The target was a C-type lysozyme inhibitor domain-containing protein from Alcaligenaceae.

Target sequence: MAKKLHLYPIAAVLAATALAGCAAPAQKPAGEGEQALRAKFVCEGGTTLDVTFRDEKAWVTLADGSVFVLPQRPAASGYWYSSGIHELRGKGNEATWGVGRMVPLNCRAE

Starting minibinder, 64 residues: SEEEIEREVTRLLDKHFAPHLEYNGEESVRSLFDLNKNSIAEQFGISVEDLERIFDEWVERKKQ

This is the structural model for those sequences.
Amino acid sequence: MAKKLHLYPIAAVLAATALAGCAAPAQKPAGEGEQALRAKFVCEGGTTLDVTFRDEKAWVTLADGSVFVLPQRPAASGYWYSSGIHELRGKGNEATWGVGRMVPLNCRAE
Amino acid sequence: SEEEIEREVTRLLDKHFAPHLEYNGEESVRSLFDLNKNSIAEQFGISVEDLERIFDEWVERKKQ
Repeated sequence: MAKKLHLYPIAAVLAATALAGCAAPAQKPAGEGEQALRAKFVCEGGTTLDVTFRDEKAWVTLADGSVFVLPQRPAASGYWYSSGIHELRGKGNEATWGVGRMVPLNCRAE
Repeated sequence: SEEEIEREVTRLLDKHFAPHLEYNGEESVRSLFDLNKNSIAEQFGISVEDLERIFDEWVERKKQ
């Protein structure tokens, strides 16, 4: 029977004080429910969007690893997230992906 | 347990969907839910039908 490894917790103390904080830092708690809000879109031309909805924003990751943070915008139906330059706007599984003045791409969630 | 799962789903709804419901209303929050419901149901190991029931009941509670 393997013994339980109860190593001393590493604690992160974030008190930015003038005192020497040699104490072990507190372990960060995991935000378990936040990662459940992910969707993947496939758009015209093969563009893909990996989207995390968190903190009233859409965090859009492209295939090249670029990440764009889009604040929530008012919408009577559907959803709308926009930074001004980048826009994710949709209803249910259908959305458009906009970049600047380019023609928006039609996208569908998988 | 099924009751424990419903409590955890409700906590997720309160944390991530209640602000959207407050600012944009029921039709808008349902659109965001519809986008995410398959992923949420998979995460909690419940059917999409059961999740939709939980969501509908949650929305009705928030309208009070």

All structures and binding outcomes here were computed, and none was measured.

The first mutant, N24Q, scored far below the starting design, which remained the reference. In the binder's first helix, N24 had hydrogen-bonded to the target backbone at R73 and A75 and rested against P74 and A75. Glutamine keeps the amide but carries it one carbon farther out, which may have spoiled the fit to this loop. The mutant could not be placed reliably on the target.

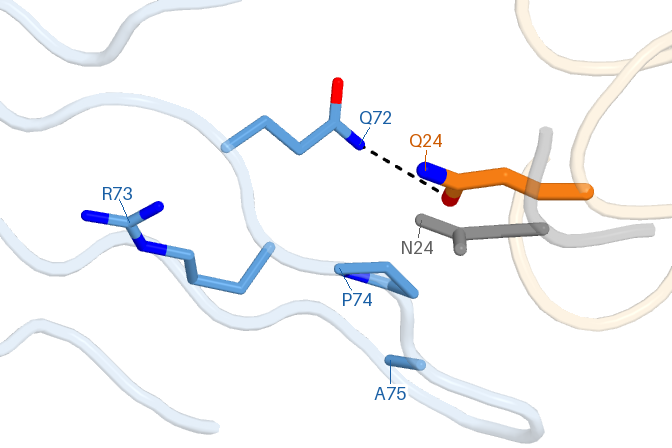
N24Q beside target Q72, R73, P74 and A75, with the old side chain in gray, the new one in orange and target residues in blue. Each close-up shows one of several predicted models, with close polar atoms joined by dashes; the text goes by what most predictions agree on, which may be fewer bonds.

With L32M, in the second helix, predicted affinity fell. The leucine had lain against target F53, and methionine reached both F53 and Y79, but binder N24 lost its hydrogen bond to the backbone of target R73. The longer, more flexible side chain perhaps gained its extra contact at the expense of the fit elsewhere.

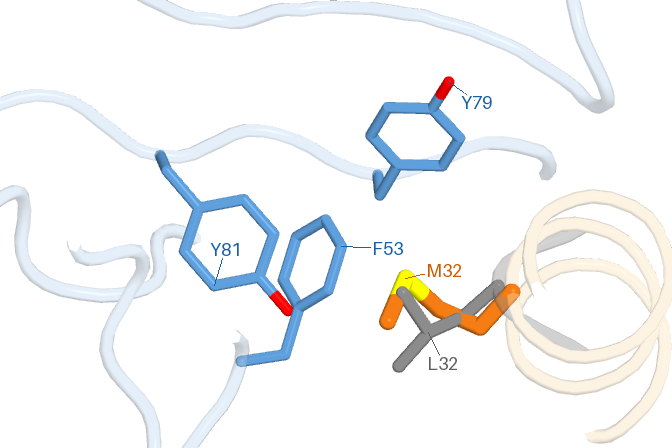
L32M with target F53, Y79 and Y81.

S28R made a much poorer predicted binder. The serine, in the second helix, had sat against target S77 and hydrogen-bonded to the backbone of G78. No dependable binding arrangement emerged with arginine, which was probably too large for a position so close to the target loop.

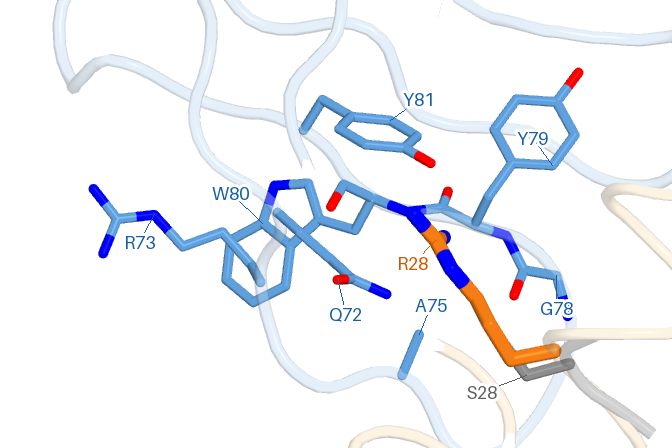
S28R laid onto the reference pose, near target Q72, A75, G78, Y79 and Y81.

Predicted binding was sharply reduced by N36K. This second-helix asparagine had touched target L37, and with lysine the binder's placement became uncertain. A likely cause was the cost of bringing a charged group onto a hydrophobic surface, where it would lose contact with water.

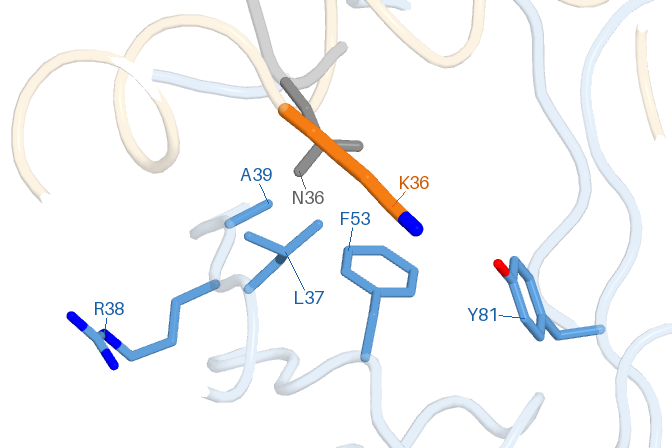
N36K among target L37, R38, A39, F53 and Y81.

The modelled interface deteriorated badly with L32A. Alanine removed most of the second-helix side chain that had met target F53, and the prediction no longer settled on a convincing complex. Together with the methionine result, this suggested that the position needed hydrophobic bulk in roughly the shape of leucine.

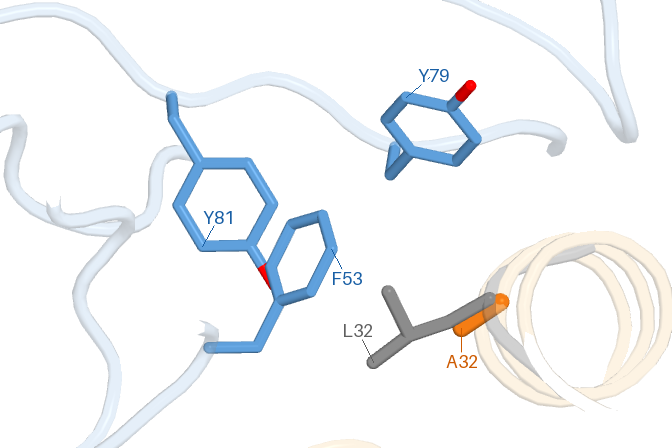
L32A superimposed on the reference pose, with target F53, Y79 and Y81.

The double mutant L35V+N36K scored far below the reference. In the second helix, L35 had nestled among target A39, F41, F53 and Y79, while its neighbour N36 met target L37. The mutant had no trustworthy docked position. The shorter valine may have underfilled the hydrophobic patch, but N36K had been very damaging alone, so valine's share could not be established.

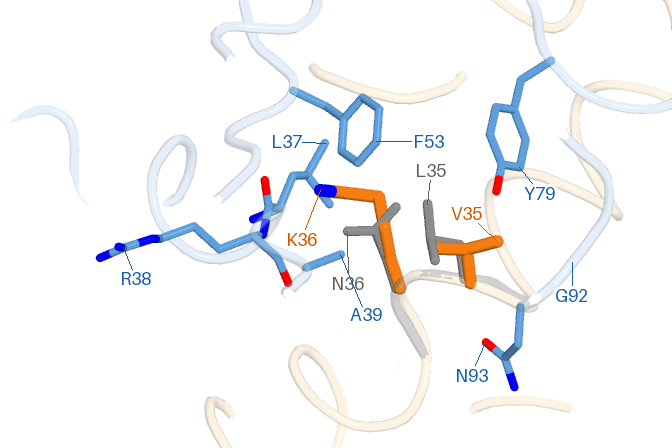
L35V+N36K laid onto the reference pose, near target L37, A39, F53 and Y79.

D34N lowered predicted affinity. The aspartate, in the second helix, had only grazed target G92 and N93, and asparagine grazed N93 alone. Nearby, binder S31 gained a hydrogen bond to the backbone of target G92 and lost contact with K91. Removing a negative charge in the vicinity of that lysine may have mattered, but the contacts gave no clear explanation.

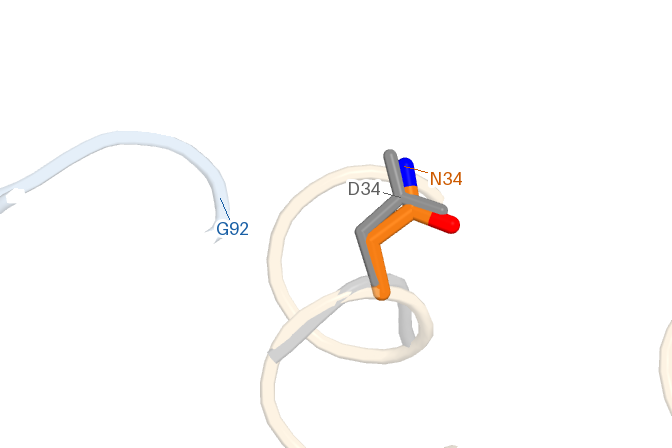
D34N beside target G92.

S31G raised predicted affinity and became the new reference. The second-helix serine had hydrogen-bonded to the backbone of target G78 and leaned on G78 and K91. Glycine instead made a backbone-to-backbone hydrogen bond with target G92. Binder H20 and L32 also gained contact with target Y79, and binder L35 with target G92. Although glycine usually costs helix stability, losing the side chain apparently let this helix sit closer to the target.

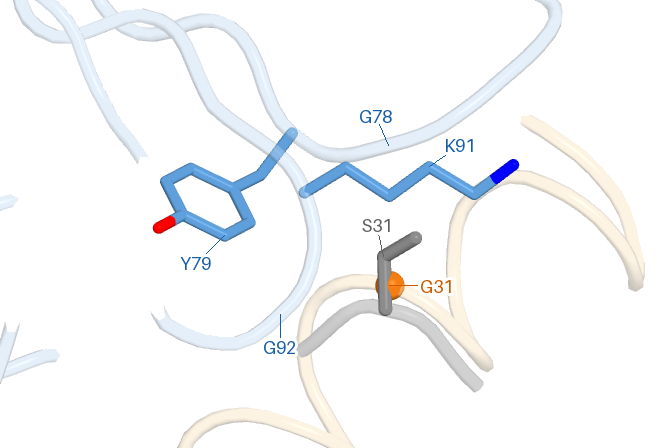
S31G with target G78, Y79, K91 and G92.

Built on the S31G reference, N24Y+L32F was a far poorer predicted binder. Tyrosine replaced the first-helix amide that bonded to the backbone of target R73 and A75, and phenylalanine replaced the second-helix leucine lying against target F53 and Y79. The resulting complex was too uncertain to interpret. Either ring could have crowded a closely fitted site, and their effects were not separated.

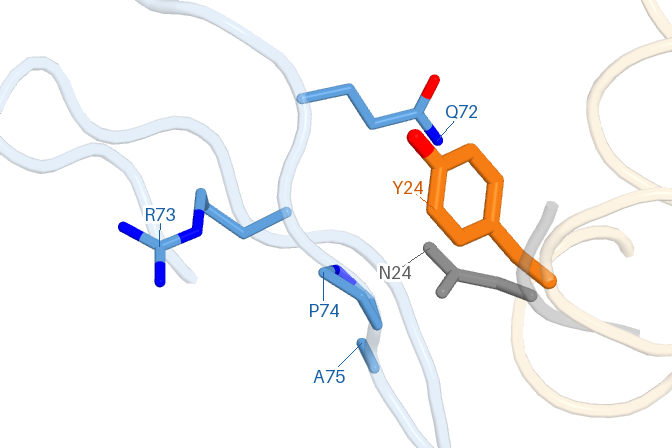
N24Y beside target Q72, R73, P74 and A75.

H16F, in the first helix, scored below the reference. Histidine had rested on target L37, whereas phenylalanine spread across Q35, A36 and L37. The contacts did not account for the decline, but they showed that touching more of the target did not guarantee a better prediction.

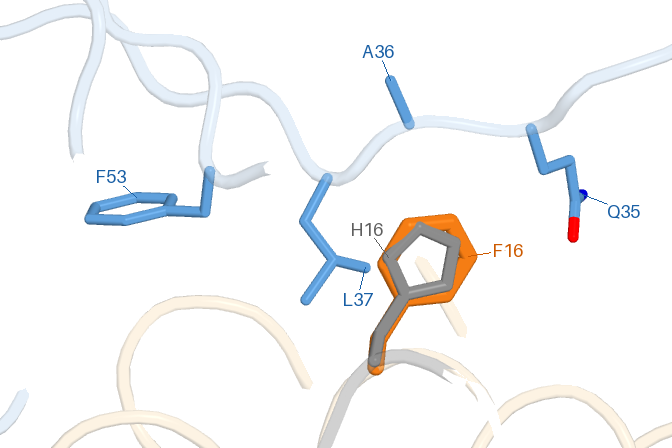
H16F with target Q35, A36, L37 and F53.

Predicted affinity fell steeply with L12I+Y23D, both in the first helix. Position 12 stayed peripheral, with leucine brushing target L37 and isoleucine brushing Q35 and L37. Binder Y23 had lain along target Q72, R73 and P74, but aspartate gave up those contacts and put a negative charge near target E56. Binder N24 also lost its bond to the backbone of target R73. Charge repulsion and lost packing were plausible causes, although neither substitution was tested alone.

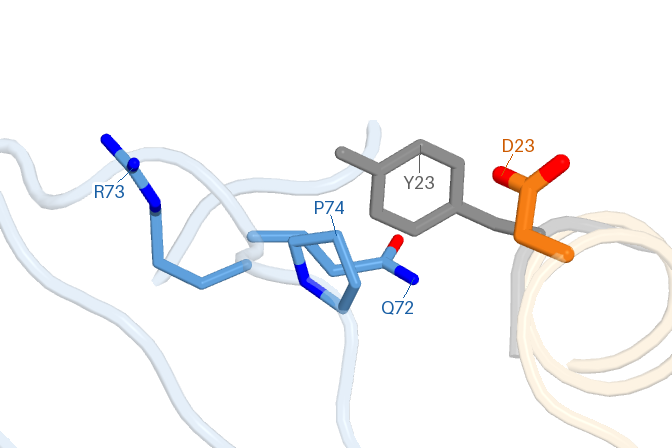
Y23D near target Q72, R73 and P74.

With H20F, the modelled interface deteriorated severely. Phenylalanine kept this first-helix position in contact with target Q72 and Y79 but could not reproduce histidine's hydrogen bond to Q72. Target R73 also lost its contact with binder Y23 and its backbone hydrogen bond with binder N24. The position seemed to need a polar group, which a purely hydrocarbon ring could not supply.

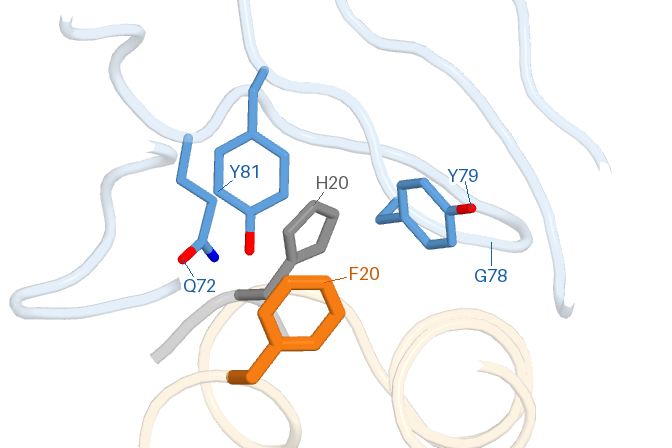
H20F among target Q72, G78, Y79 and Y81.

L35Q greatly reduced predicted binding. The second-helix leucine had occupied the patch formed by target A39, F41, F53, Y79 and G92, and the glutamine mutant found no reliable seat on the target. Burying an amide among these largely nonpolar residues would probably have left its hydrogen-bonding groups without partners.

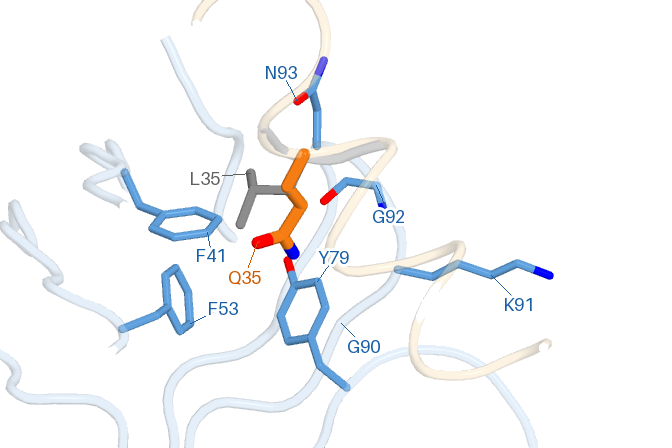
L35Q overlaid on the reference pose, with target F41, F53, Y79 and G92.

P19R+Q43R was a better predicted binder, and both substitutions were carried forward. In the first helix, proline had simply touched target E56, while R19 kept that contact and added a salt bridge. In the second helix, Q43 had only skimmed target E32 and Q35, while R43 hydrogen-bonded to the target backbone at E34 and A36. New hydrogen bonds also joined binder E27 to target S77 and binder S28 to the backbone of target A75. In exchange, binder H20 drew away from target Y79, and binder Y23 from target Q72 and R73. The reach of the arginines may have helped, as may removing a proline from a helix, but neither substitution could be credited individually.

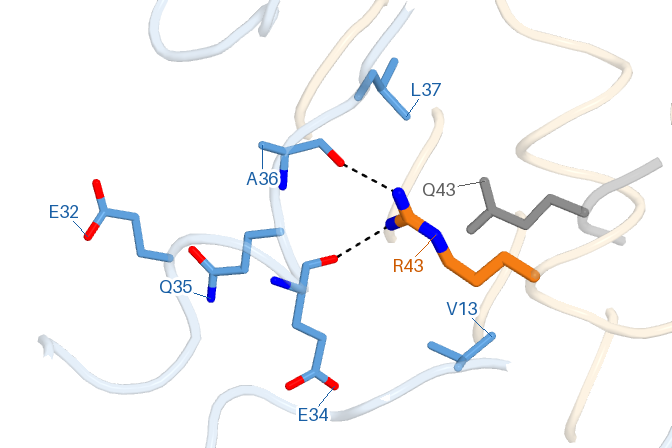
Q43R near target E32, E34, Q35, A36 and L37.

The modelled interface improved with N36L, which joined the reference. Asparagine had met only target L37, whereas leucine bridged L37 and F53, and binder H20 regained contact with target Y79. Leucine appeared to extend the hydrophobic face that L32 and L35 formed on the binder's second helix. That reading also fitted the large predicted loss with lysine here.

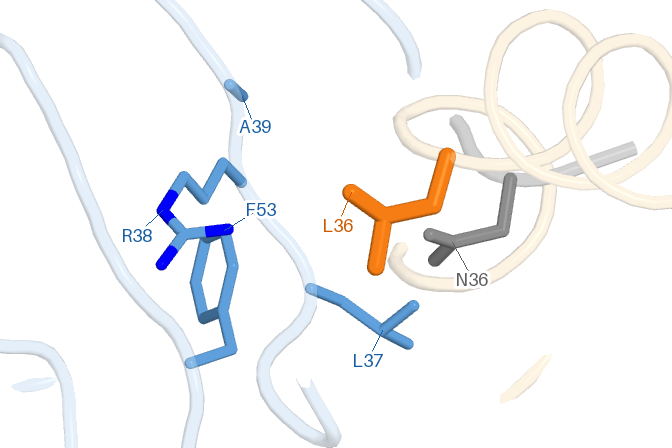
N36L with target L37, R38, A39 and F53.

H16F+Y23R left predicted binding essentially unchanged and was not retained. In the first helix, H16 had by now acquired a hydrogen bond to the backbone of target Q35. Phenylalanine lost this, kept the contact with target L37 and added one with F53. Binder Y23 no longer had a consistent partner, and arginine only brushed target E56. Elsewhere, binder S39 gained a bond to the backbone of target R38, and binder H20 lost contact with target Y79. H16F alone had lowered predicted affinity earlier, so either Y23R or the altered reference may have offset its cost.

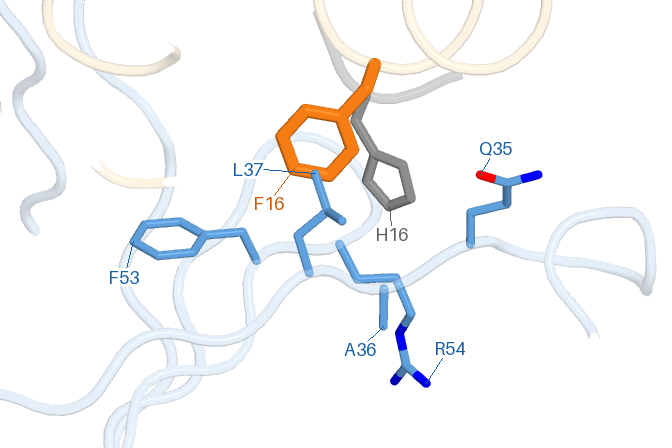
H16F beside target Q35, A36, L37, F53 and R54.

K15R scored about level with the reference, which stayed as it was. The first-helix lysine had made no persistent contact with the target, and arginine formed a hydrogen bond to target Q35. Such a bond at the rim of an interface competes with water, which may explain why it added so little.

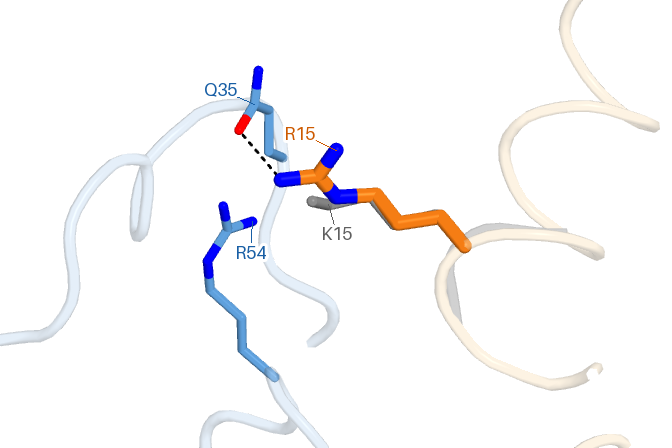
K15R with target Q35 and R54.

Predicted affinity held roughly steady with H20R, and histidine was kept. In this reference, H20 lay against target Q72 and Y79. Arginine stayed against Q72 and hydrogen-bonded to both Q72 and Y81. However, binder R19 lost its packing against target E56, binder N24 its bond to the backbone of target A75, and binder E27 its salt bridge with target K91. Gains and losses seemed to cancel, and the contrast with phenylalanine supported a preference for polar groups at this first-helix position.

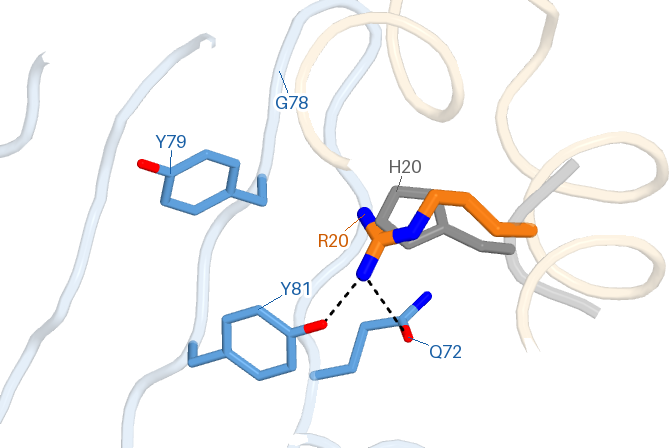
H20R among target Q72, G78, Y79 and Y81.

S28A made no appreciable difference to predicted binding and was not adopted. Alanine kept the second helix in touch with target S77 but gave up serine's hydrogen bonds to the backbone of A75 and G78. Binder H20 exchanged its contacts with target Q72 and Y79 for a bond to the G78 backbone, binder N24 gained packing against target A75, and binder L32 lost contact with target F53. Set beside S28R, this suggested that small size mattered more here than the hydroxyl.

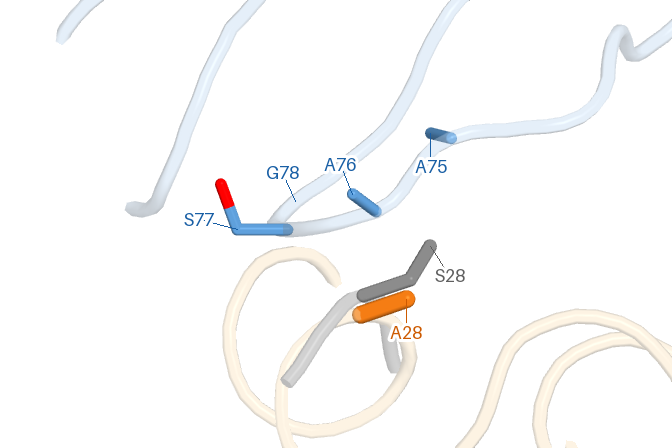
S28A beside target A75, A76, S77 and G78.

The best design was P19R+S31G+N36L+Q43R, which scored far above the starting design and had a confidently predicted interface.

Final sequence: SEEEIEREVTRLLDKHFARHLEYNGEESVRGLFDLLKNSIAERFGISVEDLERIFDEWVERKKQ

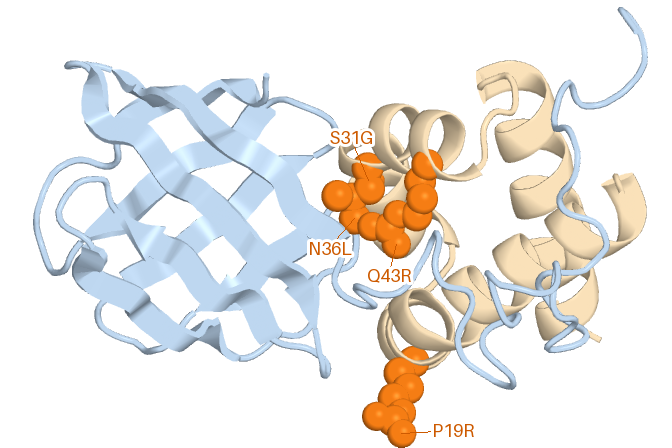
The final complex, with the target in pale blue, the binder in pale orange and the side chains that differ from the start as orange spheres.

Overall, the predictions favored a hydrophobic face on the binder's second helix, with leucines at 32, 35 and 36 covering target L37, A39, F41, F53 and Y79. Binder L12, H16, F17 and I40 completed the packing around target L37. Where the second helix passed the target loops around S77 and G92, small residues were preferred: glycine at binder position 31, and serine or alanine at 28.

Around that core, the predictions favored polar residues of suitable reach. These were asparagine at binder position 24 for the target backbone at A75, and histidine or arginine at 20 beside target Q72. Arginines at 19 and 43, tested only as a pair, engaged target E56 and the backbone of A36. Binder E27 formed a salt bridge with target K91 but was never varied.

The changes to avoid, by these predictions, were a polar side chain at binder position 35, lysine at 36, a shorter or longer replacement for L32, bulk at 28, a longer side chain at 24 and a nonpolar ring at 20. D34N and H16F on its own carried smaller costs, and an acidic residue at 23, near target E56, remained suspect. Extra contacts at the rim were not, by themselves, a dependable route to higher predicted affinity.